# Fitting a minibinder to a Uma2 family endonuclease

An arginine stands out from a helix on our target, a Uma2 family endonuclease from a Deltaproteobacteria bacterium. Around it lie a tyrosine, a pair of leucines and several more arginines. This is the site for a 63-residue minibinder.

Target: MSLPDASIFANEPIRRMTRAEYHRLGDAGFFGEEKVELLFGVVVEMTPIDQAHIHSTYLLRRLLERALGDRATVDSPTVLAASEISEPEPDLMVVPADAASWTEHPSSTYLVVEVARSSVSRDQGVKALLYGMSDVEEYWIVNHVDQVVEVYRDRDAGSWRTKTVHGRGERVGMLRFPDVEIAVSDVLPPRP

Starting binder: SPIGFSDLPEDLQNEIIQLDQDFDKGKISKEEVYEGLEKLFKKFGATKEQKDYIRKFADRLMN

Modelled complex:
């Protein structure tokens, strides 16, 4: 027997967990070995990753690091302090070079990247909304299902006014550092 | 459409990643990466298209 869809709670007041509460539970070992993230006050299970995800993330990190040099830091894997009730764990993030902290997660980024296969709906939906409401300048989805890189720009109160889609044979440059370009063919998985 | 990294034989992909990891850790030089790639081309019987792609990929990754 499967659990009912969460939409049955659409008209119920939902108690949203703060990042502070989330950290207290995590520090107490509440989540154990579970892979979770906090999205709009809801603890959400992260989707399993496969070798293709690991390879795409590794190659993207290395390519971005080489192109950026000392101008910015590439964090992968990483955690974004997006708001009082959201702490997503993007696959990769590019932050200002002077943003390093031993004690705090970054709250502002030049670029967030999600590498997506089973998580495409989440990355295009709730996470796109979340990042569009956060101090995130640019958002990419490396979409393993459609074999493209989706680029979201021009954030406007939770929406993205500009979305472009790039396939093999194209290059994608960062908004902040236009000379920093990635060949899409370097970071996509085998075609099914 | 043009070939990508994932179109390479899986064992070749893993060997290339290992070379990059060794370079990143300072165990080998850039020259040793390229020398290693040439040995891999022979070992795997890489096609001209594969060699051309891999050399360009390595340039993007190492430089």
């Amino acid at each position: 027997m499967s659990l009912p869809d969460a939409s049955i709670f659409a008209n119920e007041p939902i108690r949203r967990m703060t990042r502070a509460e989330y950290h207290r539970l995590g520090d107490a070992g509440f989540f154990g070995e579970e892979k979770v993230e906090l999205l709009f006050g809801v603890v959400v299970e992260m989707t399993p990753i496969d070798q293709a995800h690991i390879h795409s993330t590794y190659l993207l990190r290395r390519l971005l690091e080489r192109a950026l040099g000392d101008r910015a830091t590439v964090d992968s894997p990483t955690v974004l302090a997006a708001s009082e009730i959201s702490e997503p764990e993007p696959d990769l993030m590019v932050v200002p070079a002077d943003a390093a902290s031993w004690t705090e997660h970054p709250s502002s980024t030049y670029l967030v990247v999600e590498v997506a296969r089973s998580s495409v709906s989440r990355d295009q939906g709730v996470k796109a909304l979340l990042y569009g409401m956060s101090d995130v300048e640019e958002y990419w989805i490396v979409n393993h299902v459609d074999q493209v890189v989706e680029v979201y720009r021009d954030r406007d109160a939770g929406s993205w006014r500009t979305k472009t889609v790039h396939g093999r044979g194209e290059r994608v440059g960062m908004l902040r550092f236009p000379d920093v370009e990635i060949a899409v063919s370097d970071v996509l998985p085998p075609r099914p | 459409s043009p070939i990508g990294f994932s179109d390479l034989p899986e064992d070749l992909q893993n060997e290339i990643i290992q070379l990059d990891q060794d370079f990143d850790k300072g165990k080998i030089s850039k020259e040793e990466v390229y020398e290693g790639l040439e040995k891999l081309f022979k070992k795997f019987g890489a096609t001209k298209e594969q060699k051309d792609y891999i050399r360009k990929f390595a340039d993007r990754l190492m430089n």

Every structure and every change in binding here comes from computation, not experiment. Each mutant is built on the best design so far and compared with it.

## Around the target's Arg62 and Arg66

The first mutant is K30Y. The binder's Lys30, on its second helix, sits near the target's Arg66, one positive charge beside another. The mutant is predicted to bind worse and cannot be placed reliably on the target. Removing a repulsion sounds helpful, and the contacts leave this result unexplained.

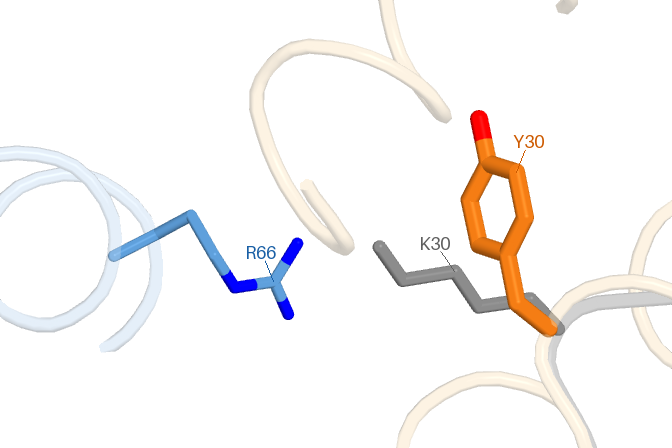
K30Y near the target's Arg66, with the old side chain gray, the new one orange and target residues blue. Throughout, dashed lines are the polar contacts of just the one model drawn; the text counts only contacts that most of the models share.

Next come S6I, D20F and L61Q together. The binder's Ser6 hydrogen-bonds to the backbone of target Leu188 and Pro189. Its Asp20 forms a hydrogen bond with target Tyr58 and a salt bridge with Arg62, while its Leu61 rests against target Arg62 and Leu63. The combination is expected to reduce affinity sharply. No dependable pose emerges, and with so much disturbed, no single mutation can be blamed.

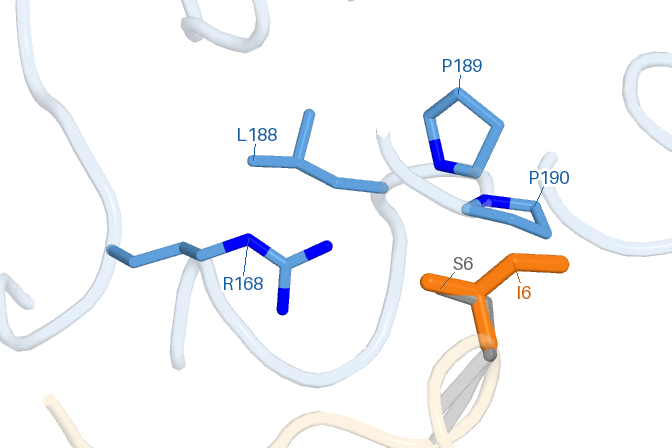
S6I, overlaid on the earlier pose, with target Arg168, Leu188, Pro189 and Pro190.

K30R revisits the binder lysine near target Arg66. Predicted binding is about the same, so Lys30 stays. The new arginine makes no lasting contact with the target.

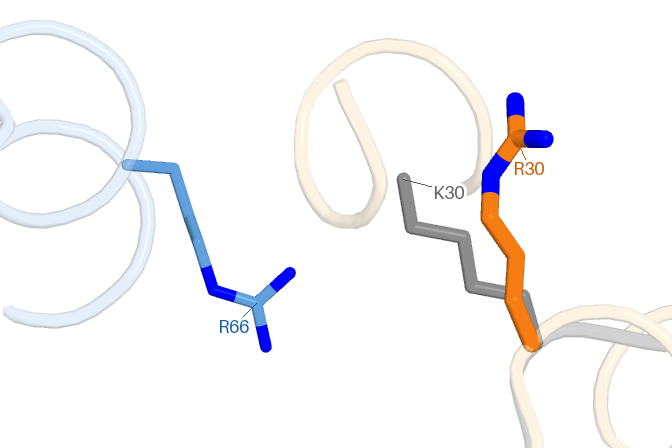
K30R beside the target's Arg66.

L61F enlarges the leucine on the binder's third helix that leans on target Arg62 and Leu63, with a backbone hydrogen bond to Arg66. This is expected to reduce affinity. Phenylalanine keeps those same partners, so the cause is unclear, though a rigid ring may fit less comfortably.

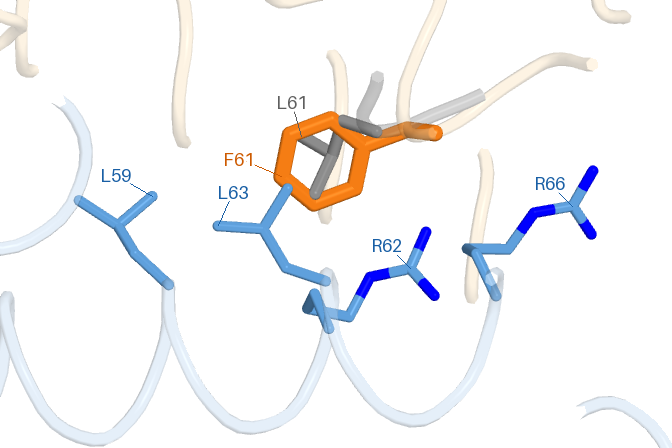
L61F among target Leu59, Arg62, Leu63 and Arg66.

L61Q, now alone, puts a polar side chain in that spot against target Arg62 and Leu63. The mutant is predicted to bind worse. The backbone bond to Arg66 survives, but the side-chain packing disappears and contacts shift elsewhere. Taken with L61F, this suggests that the patch suits a nonpolar group of about leucine's size.

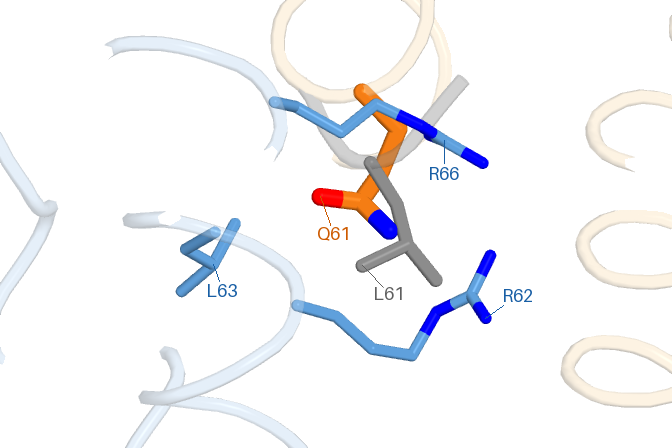
L61Q with target Arg62, Leu63 and Arg66.

D24E lengthens an acid on the binder's first helix, where Asp24 lies against target Arg62 and forms a salt bridge with it. The mutation is expected to enhance affinity, and this becomes the best design so far. Glu24 still touches Arg62 but now pairs with target Arg61, despite coming near the negative Glu65. The extra carbon probably lets it recruit another arginine while binder Asp20 continues to serve Arg62.

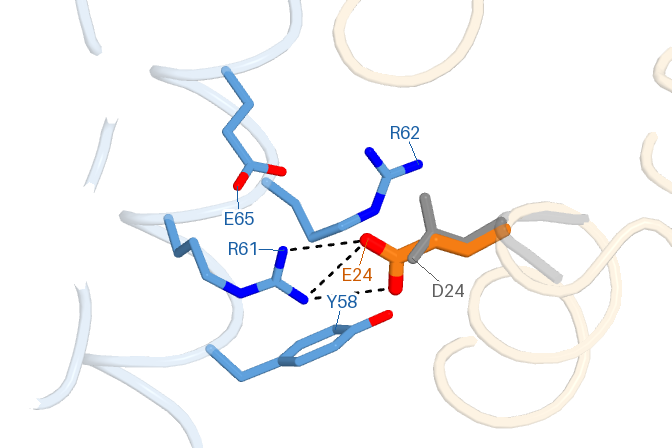
D24E with target Tyr58, Arg61, Arg62 and Glu65.

N63Y changes the binder's last residue, which only grazes target Arg66. Predicted affinity is essentially unchanged, and the mutation is not kept. Tyrosine grazes the same arginine, apparently finding little surface to use.

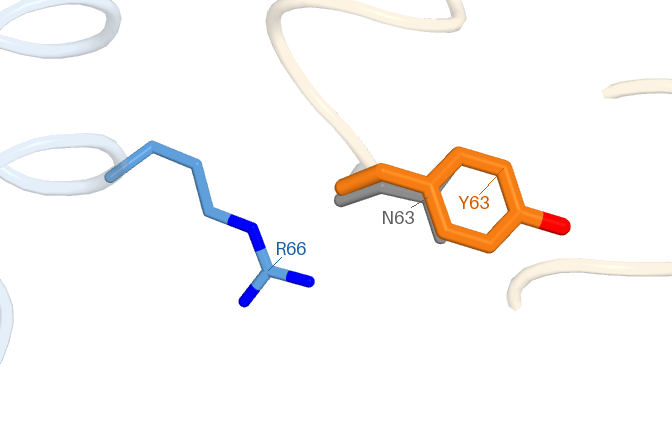
N63Y near the target's Arg66.

## The target's His55 and C-terminal loop

Q13I, N14H and K51R arrive together. The binder's Gln13 and Asn14 brush target His55, and its Lys51 has no regular partner on the target. This mutant is predicted to bind far worse, and its position becomes uncertain. Such light original contacts offer little explanation, and the mutations' effects cannot be separated.

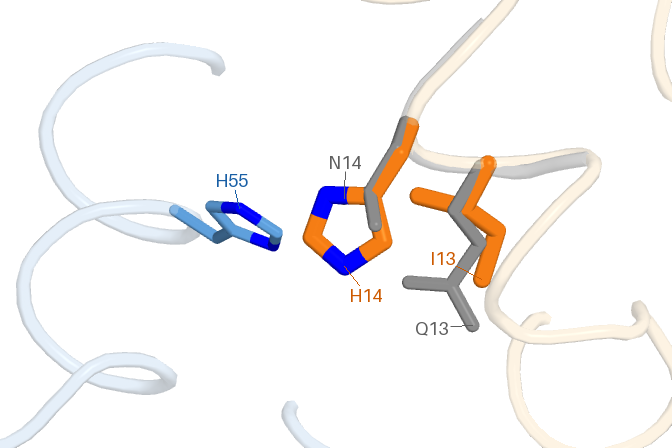
N14H and Q13I, overlaid on the earlier pose, beside target His55.

The next mutant combines S6A, D20L and N63R. These replace the binder serine bonded to the target's C-terminal loop, the aspartate holding target Tyr58 and Arg62, and the asparagine skimming target Arg66. They are expected to reduce affinity greatly. The model finds no convincing placement. Neither alanine nor leucine can supply the old side-chain hydrogen bonds, a plausible but shared cause.

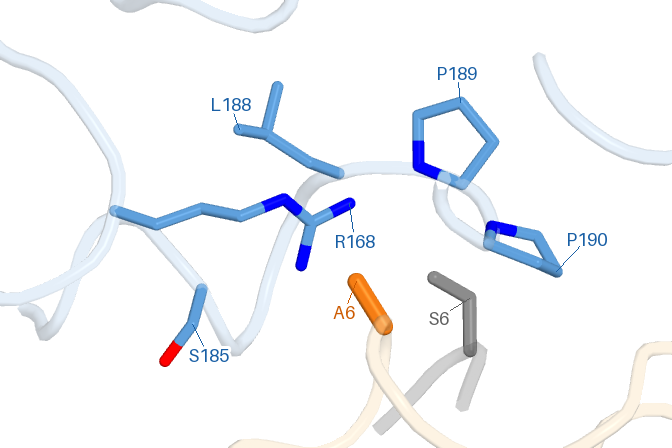
S6A with target Arg168, Ser185, Leu188, Pro189 and Pro190.

Then come S6M, N14H and K30S. Going in, binder Ser6 touches target Leu188, Pro189 and Pro190, Asn14 brushes target His55, and Lys30 sits near target Arg66. The mutant is predicted to bind far better, and all three mutations carry forward.

Met6 spans the target's helix and C-terminal loop, nestling against Ala52, His55 and Ser56 on one side and Val187 through Pro190 on the other. Binder His14 meets target Gln51, and Ser30 makes no consistent contact but removes the charge near Arg66. Binder Phe5 gives up its contacts with target Ser185 and Asp186. A flexible, nonpolar methionine filling a hollow is an attractive explanation, though no mutant isolates it. N14H also appeared in a much poorer combination, so its own effect is unknown.

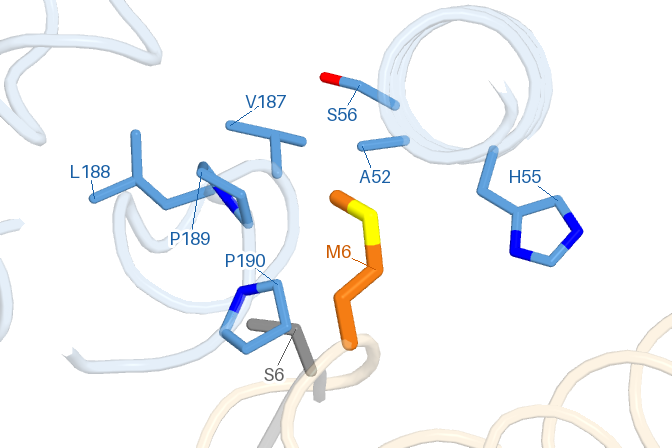
S6M among target Ala52, His55, Ser56, Val187, Leu188, Pro189 and Pro190.

## Facing the target's Asp186

F57L trims a residue on the binder's third helix that presses against target Leu59 and Asp186. It is expected to enhance affinity and joins the best design so far. Leu57 only skims target Leu63 and Asp186, while binder Phe5 gains contact with target His55. Perhaps the smaller side chain lets its neighbors settle, since its own contacts do not account for the gain.

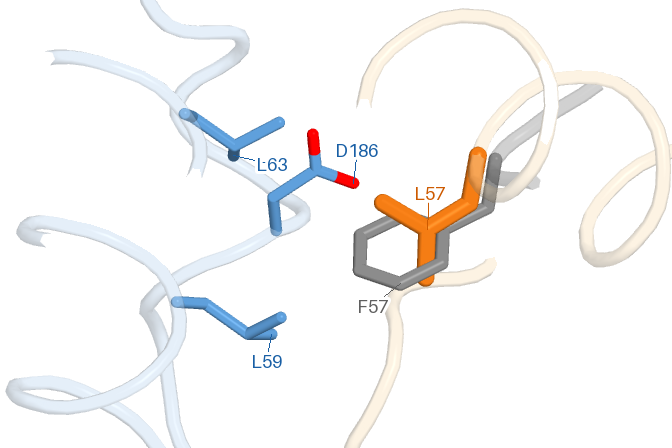
F57L with target Leu59, Leu63 and Asp186.

D20G, Y53K and L57A follow as a set. Binder Asp20 holds target Tyr58 and Arg62, Tyr53 hydrogen-bonds to target Asp186, and Leu57 lightly touches target Leu63 and Asp186. Predicted binding is far worse, with no trustworthy pose. Lost polar contacts could be responsible, as could glycine's tendency to loosen a helix.

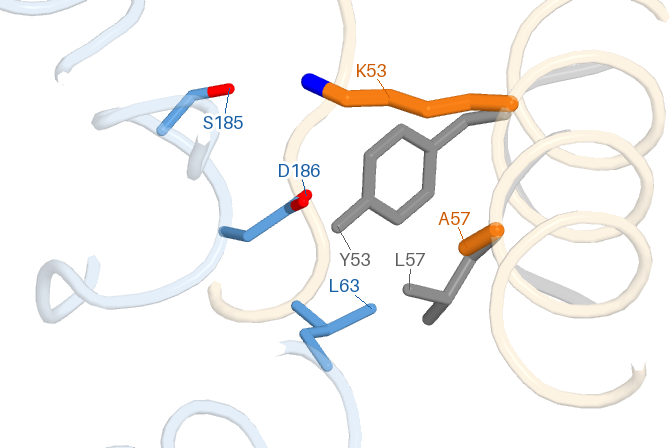
L57A and Y53K, overlaid on the earlier pose, with target Leu63, Ser185 and Asp186.

R60I replaces a binder arginine that forms a salt bridge with target Asp186 but also lies near target Arg171. Predicted affinity holds about level, and Arg60 stays. Isoleucine makes only glancing contact with target Leu63 and Arg66. Losing an attraction and a repulsion together may roughly cancel out.

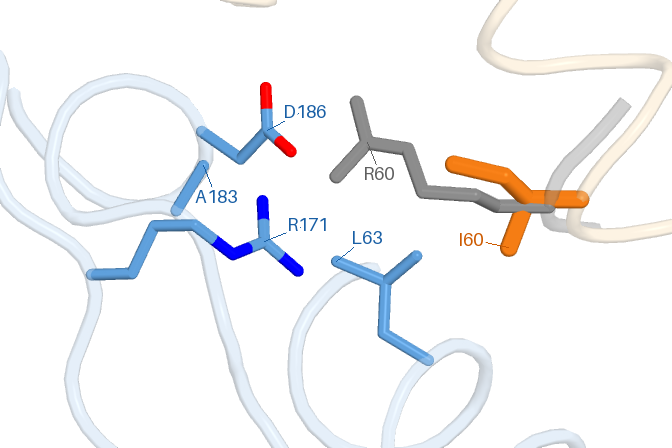
R60I with target Leu63, Arg171, Ala183 and Asp186.

## The target's Tyr58 and the binder's N-terminal loop

D20L, on its own, replaces the binder aspartate that rests on target Tyr58, hydrogen-bonds to it and pairs with Arg62. The mutant is predicted to bind far worse and has no reliable placement. Leucine is similar in shape but offers neither a charge nor a hydrogen-bond acceptor, so those polar interactions are probably what matter. Every earlier mutant lacking Asp20 also fared very poorly, and this loss may be enough to explain them.

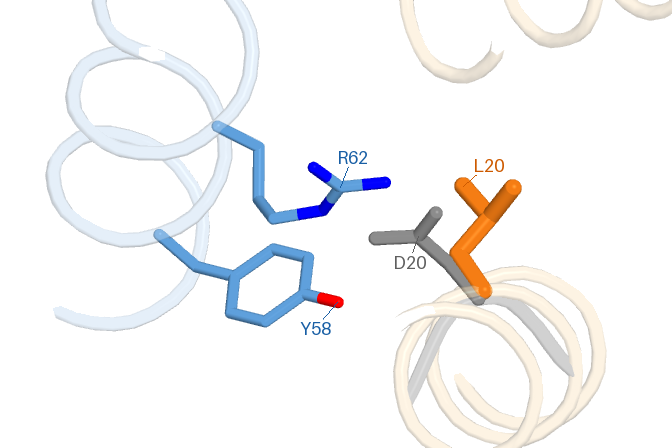
D20L, overlaid on the earlier pose, with target Tyr58 and Arg62.

I3F alters the binder's N-terminal loop, where Ile3 just reaches target Arg168 and Ser185. It is expected to leave affinity about the same and is not adopted. Phe3 makes a backbone hydrogen bond to Ser185, an interaction that needs no aromatic ring.

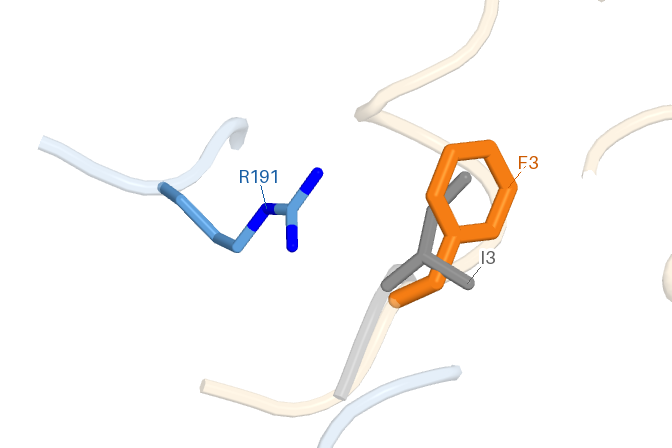
I3F with the target's Arg191.

## The whole interface

The best design overall carries S6M, N14H, D24E, K30S and F57L. It is predicted to bind far better than the start, with a confidently modelled interface.

Final binder: SPIGFMDLPEDLQHEIIQLDQDFEKGKISSEEVYEGLEKLFKKFGATKEQKDYIRKLADRLMN

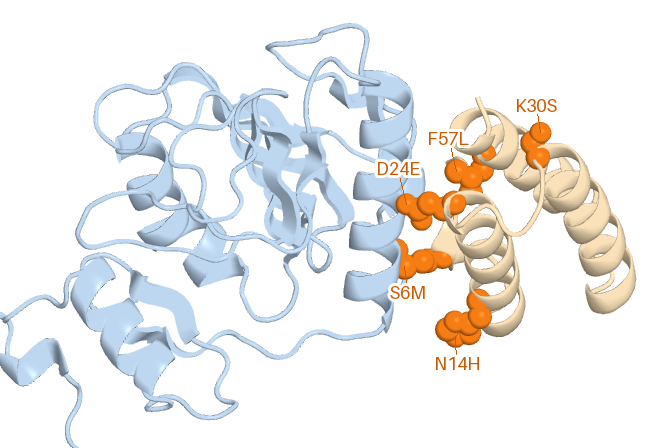
The final complex, with the target pale blue, the binder pale orange and side chains that differ from the start as orange spheres.

The predictions favor acids on the binder's first helix: aspartate at 20 for the target's Tyr58 and Arg62, and the longer glutamate at 24 to reach Arg61. They favor leucine at binder position 57 over phenylalanine, and leucine at 61, against target Leu63, over phenylalanine or glutamine. Methionine at 6 fills the hollow between the target's helix and C-terminal loop, though its support comes only in company with histidine at 14 and serine at 30.

Binder Phe5 and Ile17 add nonpolar cover around target His55, while Asp7 pairs with target Arg168 and Tyr53 bonds to target Asp186, all without individual tests. Binder positions 3, 60 and 63 tolerate the single mutations tried. The predictions argue against tyrosine at 30 and, most clearly, against giving up the aspartate at 20.